# Substitutions in a nanobody designed against an OmdA domain containing protein

The target was an OmdA domain containing protein.

Target sequence: MASDALPTVEFTNARELRMWLEKHHTNSSGLWIRIFKKNAGIPSVTFEEVLDEGLCFGWSESMRRGYDKVSYLQRFTPRKSPGTQSARNLARAKALTDEGKMKPAGLSALGLK

Starting nanobody (VHH), numbered sequentially rather than by an antibody scheme: QWQLVESGGGLVQAGGSLRLSCTASGFDFSSKMMGWYRQTAGNEREWVAFISPDGKTYYADSVKGRFTISRDNAKNTVYLQMNSLKPEDTAVYYCATRPKPLLDRASWGQGTPVTVSS

Here is the predicted structure of the unmutated complex.
């Protein structure tokens, strides 16, 4: 339903994704991000970068679907509830805070503010 | 308002060649990654070739060695030279920028149909 209606978007790098999130993280219900695999030969935001930006803005990845031989779709939506936070996510959030990348929305989603 | 206008498509025999053009207006063309996608009925658009602002080129495996992308920043135009065409290259070809945070809308023109007959 809502996930089927989500737009599909490609980002060249993490900066493009971050610029989108800065404008839209409070007014969008989500995206399917088309991520090109490392061997595809075209610049693309990586899955690891999507995870990091998700932590920063309080968004989470979930369902992944195949698309073609060189890319897949990653569902990426606002986190609905704070839930129990993994040690990995808390450690990564600390590193992102030290880099100056964490946003208040991300801290809130982790239960830290 | 951003516009992308594709041209150069048509009907061609297998083994033939076509040159597609895409003229852009309404944005700073020289700073954008430009490219070509194609789509057959009932399928998702697949990327074909991209060229960065500084001229680095990228090709899908299915077209490497047969297709060449280029750009002319003075004319706000990106080109796709398609050689050794095969029936499986039949599609509507779309010029695009790399999609930005506002979805597909700013990246897509009307498309130019290419039909390769065997």
């Amino acid at each position: 339903m809502a996930s089927d209606a989500l737009p599909t978007v490609e980002f060249t790098n993490a900066r493009e994704l971050r610029m989108w999130l800065e404008k839209h993280h409070t007014n969008s219900s989500g995206l399917w991000i088309r991520i090109f695999k490392k061997n595809a030969g075209i610049p693309s935001v990586t899955f690891e970068e999507v995870l990091d930006e998700g932590l920063c803005f309080g968004w989470s990845e979930s369902m992944r679907r195949g698309y073609d031989k060189v890319s897949y779709l990653q569902r990426f939506t606002p986190r609905k509830s704070p839930g129990t936070q993994s040690a990995r996510n808390l450690a990564r959030a600390k590193a992102l805070t030290d880099e100056g990348k964490m946003k208040p929305a991300g801290l809130s989603a982790l239960g830290l503010k | 308002q951003w516009q992308l206008v594709e041209s150069g498509g048509g009907l061609v025999q297998a083994g033939g060649s076509l040159r597609l053009s895409c003229t852009a207006s309404g944005f700073d063309f020289s700073s954008k990654m430009m490219g070509w996608y194609r789509q057959t009925a009932g399928n998702e658009r697949e990327w074909v070739a991209f060229i960065s602002p500084d001229g680095k080129t990228y090709y899908a495996d299915s077209v490497k060695g047969r297709f060449t992308i280029s750009r002319d920043n003075a004319k706000n135009t990106v080109y796709l030279q398609m050689n050794s065409l095969k029936p499986e290259d039949t599609a509507v070809y779309y010029c695009a920028t790399r999609p930005k945070p506002l979805l597909d809308r700013a990246s897509w023109g009307q498309g130019t149909p290419v039909t390769v007959s065997s």

All structures and binding outcomes reported here were computed by a model, and none was measured.

## 1. Tyr58 to Phe and Leu103 to Val

Changing nanobody Tyr58 to Phe in CDR2 and Leu103 to Val in CDR3 gave a variant that scored below the starting design. Tyr58 had rested against target Pro43, whereas Leu103 had made no steady contact. The variant could not be placed on the target with confidence, and the loss of the tyrosine hydroxyl could not be separated from the shortening of the leucine. The starting design remained the incumbent.

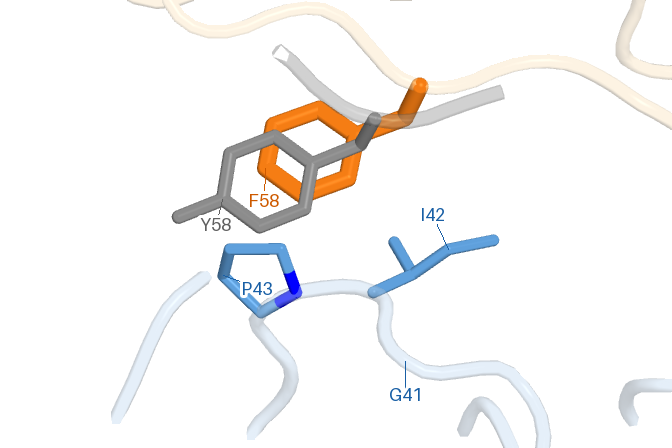
Tyr58 to Phe near target Gly41, Ile42 and Pro43, with the old side chain in gray, the new one in orange and target residues in blue. Here and below, any dashes link polar atoms that lie close in one sampled model; some don't hold up in repeat predictions, and the text doesn't count them.

## 2. Pro101 to Val

The CDR3 substitution Pro101 to Val was predicted to stabilize the complex. Proline had made no steady contact, but valine lay against target Val9, a pairing of two small hydrophobic side chains. Nanobody Arg98 also shifted its packing from target Thr12 to Glu10. The added nonpolar contact may explain the gain, although freeing the backbone from the proline ring could also have contributed. This variant became the incumbent.

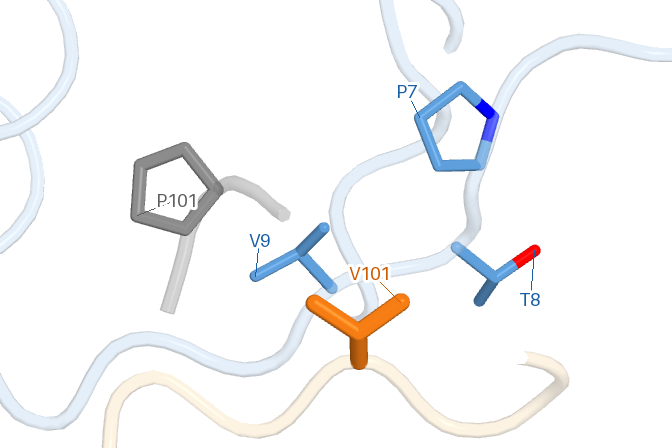
Pro101 to Val beside target Pro7, Thr8 and Val9, with the old binder superimposed on the new pose.

## 3. Pro99 to Gly

With Pro99 to Gly in CDR3, predicted affinity was far lower than for the incumbent. Pro99 had nestled against target Phe11 and Glu16, whereas glycine formed a backbone hydrogen bond with target Glu10. Nanobody Lys100 lost its own backbone bond to that glutamate, and Arg98 lost its hydrogen bond to target Thr12 and its contact with Ile42. A new contact between nanobody Phe50 and target Phe36 did not compensate. The proline ring probably both supplied a packing surface and held its neighbours in position, and it was retained.

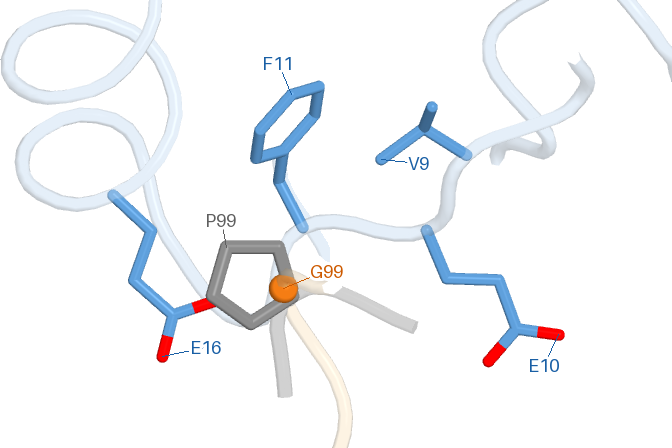
Pro99 to Gly with target Val9, Glu10, Phe11 and Glu16.

## 4. Pro99 to Arg and Lys100 to His

A variant combining Pro99 to Arg with Lys100 to His in CDR3 ranked far lower than the incumbent. The original residues had provided packing against target Phe11 and Glu16 and a backbone hydrogen bond to Glu10, respectively. No reliable binding geometry emerged for their replacements. A long, charged arginine may have fitted poorly in place of the compact ring, but the histidine could also have contributed.

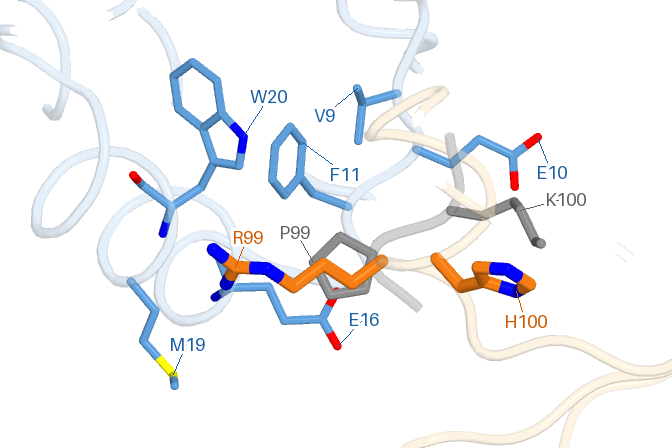
Pro99 to Arg and Lys100 to His, overlaid on the earlier design's pose, near target Glu10, Phe11, Glu16 and Trp20.

## 5. Phe50 to Lys

The modelled interaction became much weaker on changing Phe50 to Lys in CDR2. The phenyl ring had leaned on target Ile42, a hydrophobic loop residue. The variant's position on the target was uncertain, but a reasonable inference is that a flexible, charged side chain was a poor partner for isoleucine. Phe50 was kept.

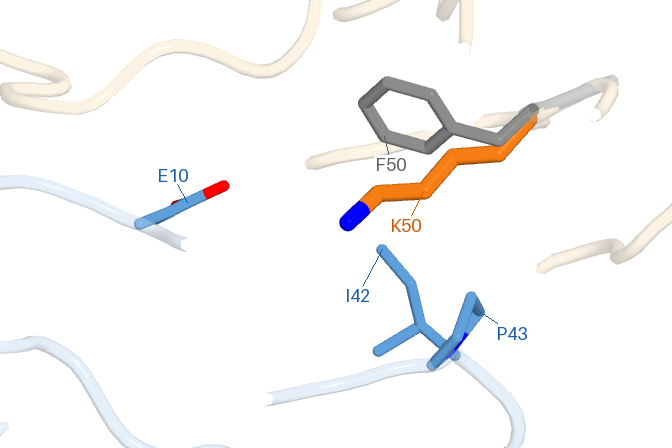
Phe50 to Lys, overlaid on the earlier design's pose, with target Glu10, Ile42 and Pro43.

## 6. Tyr58 to Val and Pro99 to Tyr

Together, Tyr58 to Val in CDR2 and Pro99 to Tyr in CDR3 were predicted to destabilize the complex severely. Tyr58 had touched target Pro43, and Pro99 had touched target Phe11 and Glu16. The model did not settle on an arrangement for the variant. Valine may have been too short to replace an aromatic ring, and tyrosine lacked the backbone constraint of proline, but neither effect was isolated.

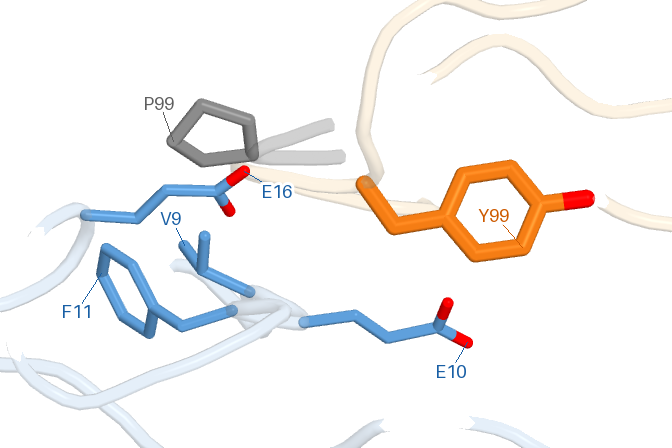
Pro99 to Tyr, overlaid on the earlier design's pose, beside target Val9, Glu10, Phe11 and Glu16.

## 7. Tyr58 to Trp and Arg98 to Ser

The variant carrying Tyr58 to Trp in CDR2 and Arg98 to Ser in CDR3 scored below the incumbent. Tryptophan preserved the contact with target Pro43. Arg98 had formed a salt bridge with target Glu10, hydrogen bonded to Thr12 and the Pro43 backbone, and lain against Glu10 and Ile42. The much shorter serine instead hydrogen bonded to target Glu16.

Elsewhere, nanobody Phe50 reached target Pro43, and nanobody Lys100 took up a salt bridge with target Glu10, which may have cushioned the change. Loss of the arginine network was the likelier cause of the decline, although the substitutions were not tested separately. Neither was carried forward.

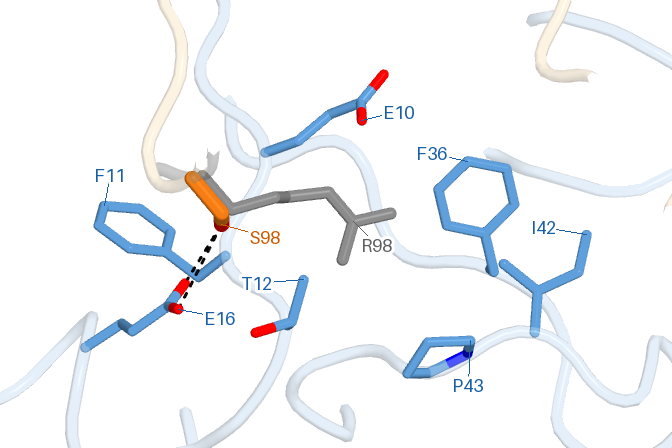
Arg98 to Ser among target Glu10, Thr12, Glu16, Ile42 and Pro43.

## 8. Lys32 to Arg and Pro99 to Gly

Pairing Lys32 to Arg in CDR1 with Pro99 to Gly in CDR3 lowered predicted affinity. Neither residue at position 32 contacted the target steadily. As in variant 3, Gly99 gave up the packing against target Phe11 and Glu16 and took over the backbone bond to Glu10 from nanobody Lys100, while Arg98 lost its hold on target Thr12 and Ile42. Nanobody Phe50 and Val101 gained contacts with target Phe36 and Pro7, respectively. The penalty was smaller than with glycine alone, suggesting some offset from Arg32 that no direct contact explained.

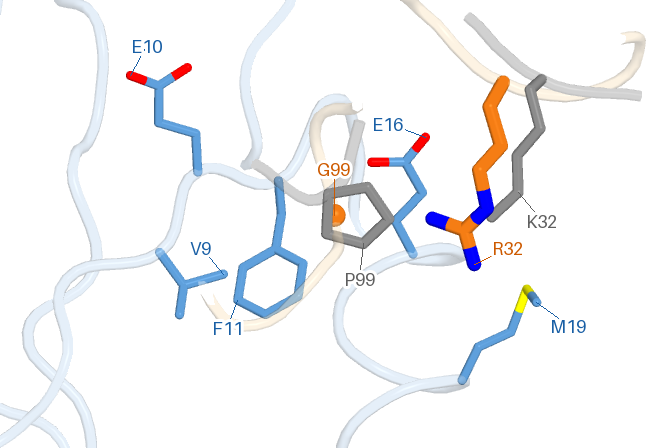
Pro99 to Gly and Lys32 to Arg, shown with target Val9, Glu10, Phe11, Glu16 and Met19.

## 9. Pro99 to Leu

Pro99 to Leu in CDR3 scored far below the incumbent. The predicted complex was too uncertain to show whether leucine could reach target Phe11 and Glu16 as proline had. Hydrophobic character alone was apparently insufficient, pointing to the shape or rigidity of the ring.

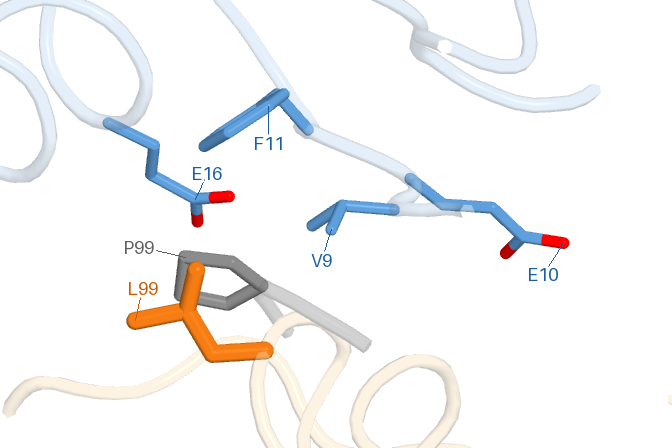
Pro99 to Leu, overlaid on the earlier design's pose, with target Val9, Glu10, Phe11 and Glu16.

## 10. Pro99 to Ala

Changing Pro99 to Ala in CDR3 greatly weakened the modelled interaction. Proline's fit against target Phe11 and Glu16 gave way to a complex with no dependable geometry. Because alanine is small, crowding could not account for all the losses at this position, and removal of the ring was the more consistent explanation. Variant 2 remained the incumbent.

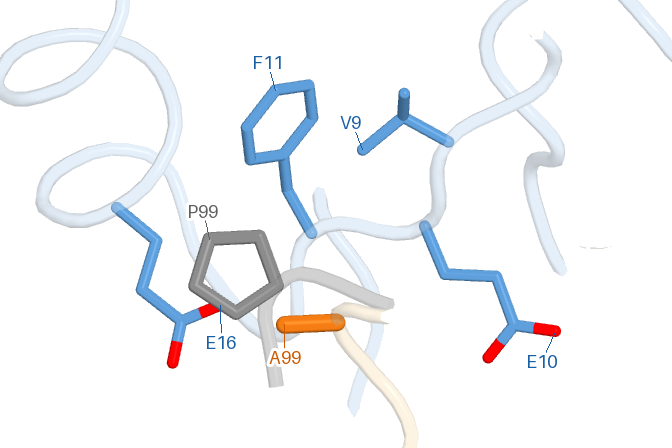
Pro99 to Ala near target Val9, Glu10, Phe11 and Glu16.

## 11. Lys100 to Val and Leu102 to Ile

With Lys100 to Val and Leu102 to Ile in CDR3, predicted affinity was higher. Val100 kept the backbone hydrogen bond to target Glu10 and added packing against that residue. Ile102 preserved leucine's backbone bond to target Thr8 and its contacts with Thr8 and Glu10, and also reached target Tyr67. Nanobody Arg98 moved its packing from target Glu10 to Thr12.

Both new residues are β-branched and tend to favor an extended backbone, which may have suited main-chain pairing with the target. Their individual contributions were not resolved, and both passed into the new incumbent.

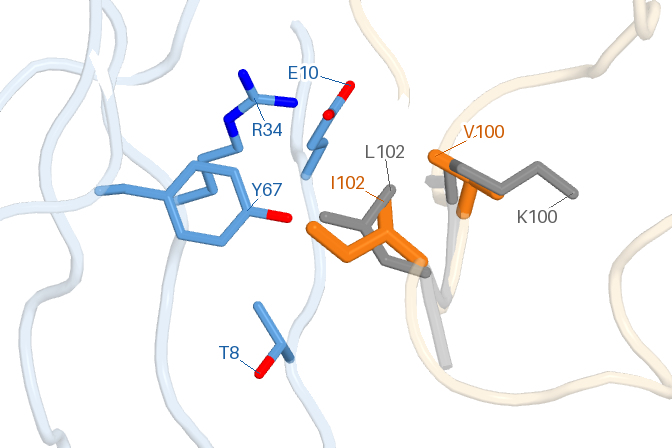
Leu102 to Ile and Lys100 to Val with target Thr8, Glu10, Arg34 and Tyr67.

## 12. Val100 to Ile

The CDR3 variant Val100 to Ile ranked higher than the incumbent. Like valine, isoleucine bonded to the backbone of target Glu10 and rested against that residue. The differences lay nearby, where nanobody Arg98 regained packing with target Glu10 and nanobody Val101 met target Pro7. The extra carbon may have improved the fit of the loop while preserving β-branching, although the contacts at position 100 did not themselves explain the gain. Ile100 was carried forward.

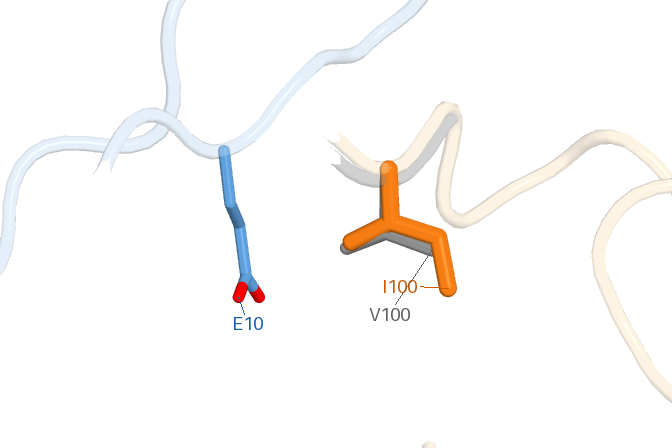
Val100 to Ile beside target Glu10.

## 13. Arg98 to Asn

Arg98 to Asn in CDR3 was predicted to destabilize the complex greatly. In the incumbent, arginine linked two target segments, with a salt bridge to Glu10, hydrogen bonds to Thr12 and the Pro43 backbone, and packing against Glu10, Thr12 and Ile42. The variant had no trustworthy placement. Asparagine is neutral and was probably too short to span these segments.

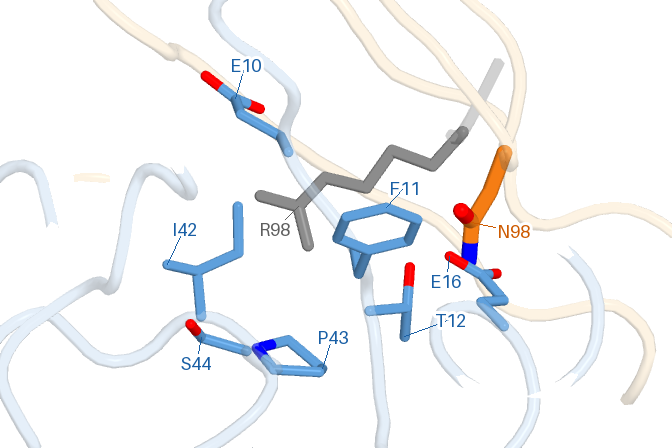
Arg98 to Asn, overlaid on the earlier design's pose, among target Glu10, Thr12, Ile42 and Pro43.

## 14. Arg98 to Val

Predicted affinity fell steeply on changing Arg98 to Val in CDR3. New contacts could not be assigned reliably, but a valine side chain cannot reproduce the salt bridge to target Glu10 or the hydrogen bonds to Thr12 and Pro43. The milder loss in variant 7 may have reflected the substitute salt bridge from nanobody Lys100, which Ile100 could not offer, although the designs also differed elsewhere.

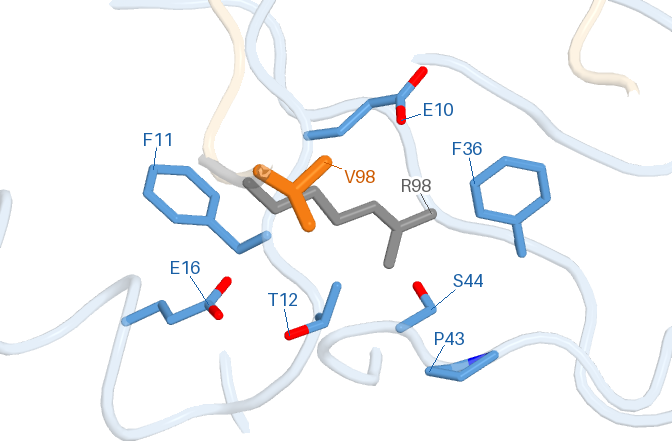
Arg98 to Val with target Glu10, Thr12, Glu16, Phe36 and Pro43.

## 15. Pro99 to Phe

The substitution Pro99 to Phe in CDR3 ranked far lower than the incumbent. Proline had again adjoined target Phe11 and Glu16, whereas the variant's binding mode was unresolved. Although an aromatic ring can in principle pair with target Phe11, the result agreed with an inferred need for proline's compact, constrained shape.

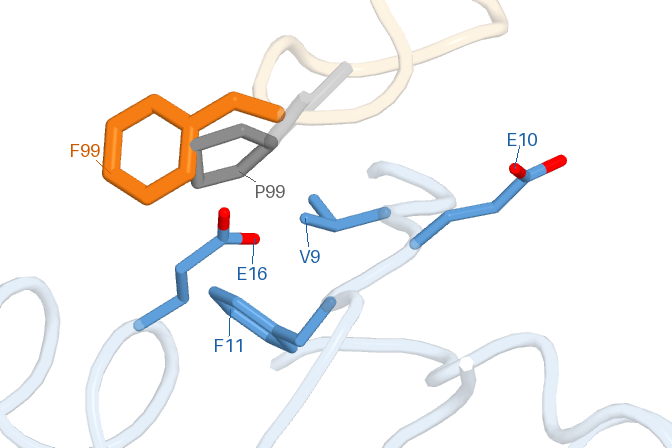
Pro99 to Phe beside target Val9, Glu10, Phe11 and Glu16.

## 16. Arg98 to Asn and Val101 to Trp

Combining Arg98 to Asn with Val101 to Trp in CDR3 made the modelled interaction far weaker. The substitutions removed the arginine that engaged target Glu10, Thr12, Ile42 and Pro43, along with the valine that touched target Pro7, and no convincing arrangement was obtained. Since Asn98 alone had caused a large loss, the result said little about tryptophan. The incumbent was unchanged.

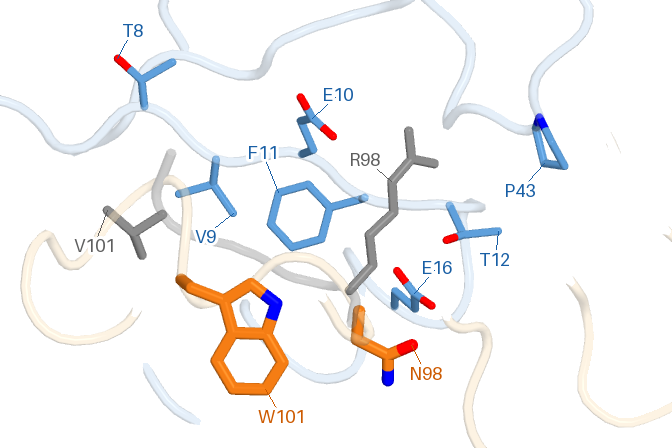
Arg98 to Asn and Val101 to Trp, overlaid on the earlier design's pose, near target Thr8, Val9, Glu10, Thr12 and Pro43.

## Final design and predicted preferences

Variant 12 was the best design overall. It differed from the start by Lys100 to Ile, Pro101 to Val and Leu102 to Ile, scored far above it, and had a confidently predicted interface.

Final sequence: QWQLVESGGGLVQAGGSLRLSCTASGFDFSSKMMGWYRQTAGNEREWVAFISPDGKTYYADSVKGRFTISRDNAKNTVYLQMNSLKPEDTAVYYCATRPIVILDRASWGQGTPVTVSS

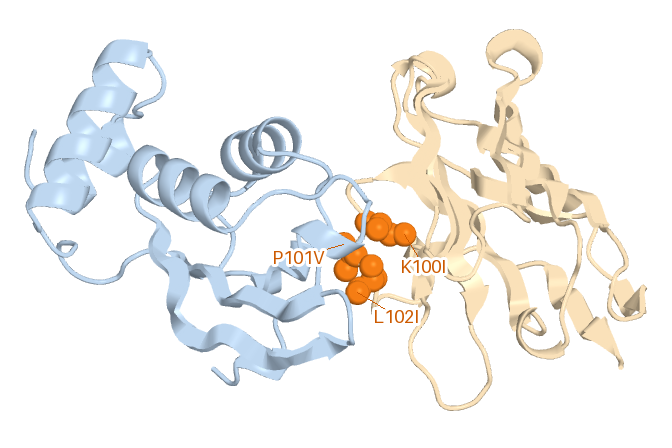
The whole final complex, with the target in pale blue, the nanobody in pale orange and side chains that differ from the start as orange spheres.

The predictions favored a CDR3 running along target Pro7 to Thr12. Nanobody position 98 called for arginine, whose length and charge connected target Glu10 and Thr12 with Ile42 and Pro43. Position 99 called for proline, set against target Phe11 and Glu16. At positions 100 to 102, the β-branched hydrophobic run of isoleucine, valine and isoleucine ranked highest, combining backbone hydrogen bonds to target Glu10 and Thr8 with packing that extended to Pro7 and Tyr67. Nanobody Leu103 also touched target Thr8.

A largely aromatic nanobody surface covered the target loop from Gly41 to Pro43, with Trp47 and Phe50 against target Ile42, and Met33 and Tyr58 against target Pro43. Framework Tyr37 and Glu44 hydrogen bonded to target Glu10 and Tyr67, respectively. Of these nanobody residues, only Phe50 was varied alone, so the preferences of the others were less certain.

The predictions argued against shortening and neutralizing nanobody Arg98, replacing Pro99 with either smaller or larger residues, and putting lysine in place of Phe50. They favored keeping those residues and adding nonpolar packing at positions 100 to 102 while preserving the backbone pairing with the target.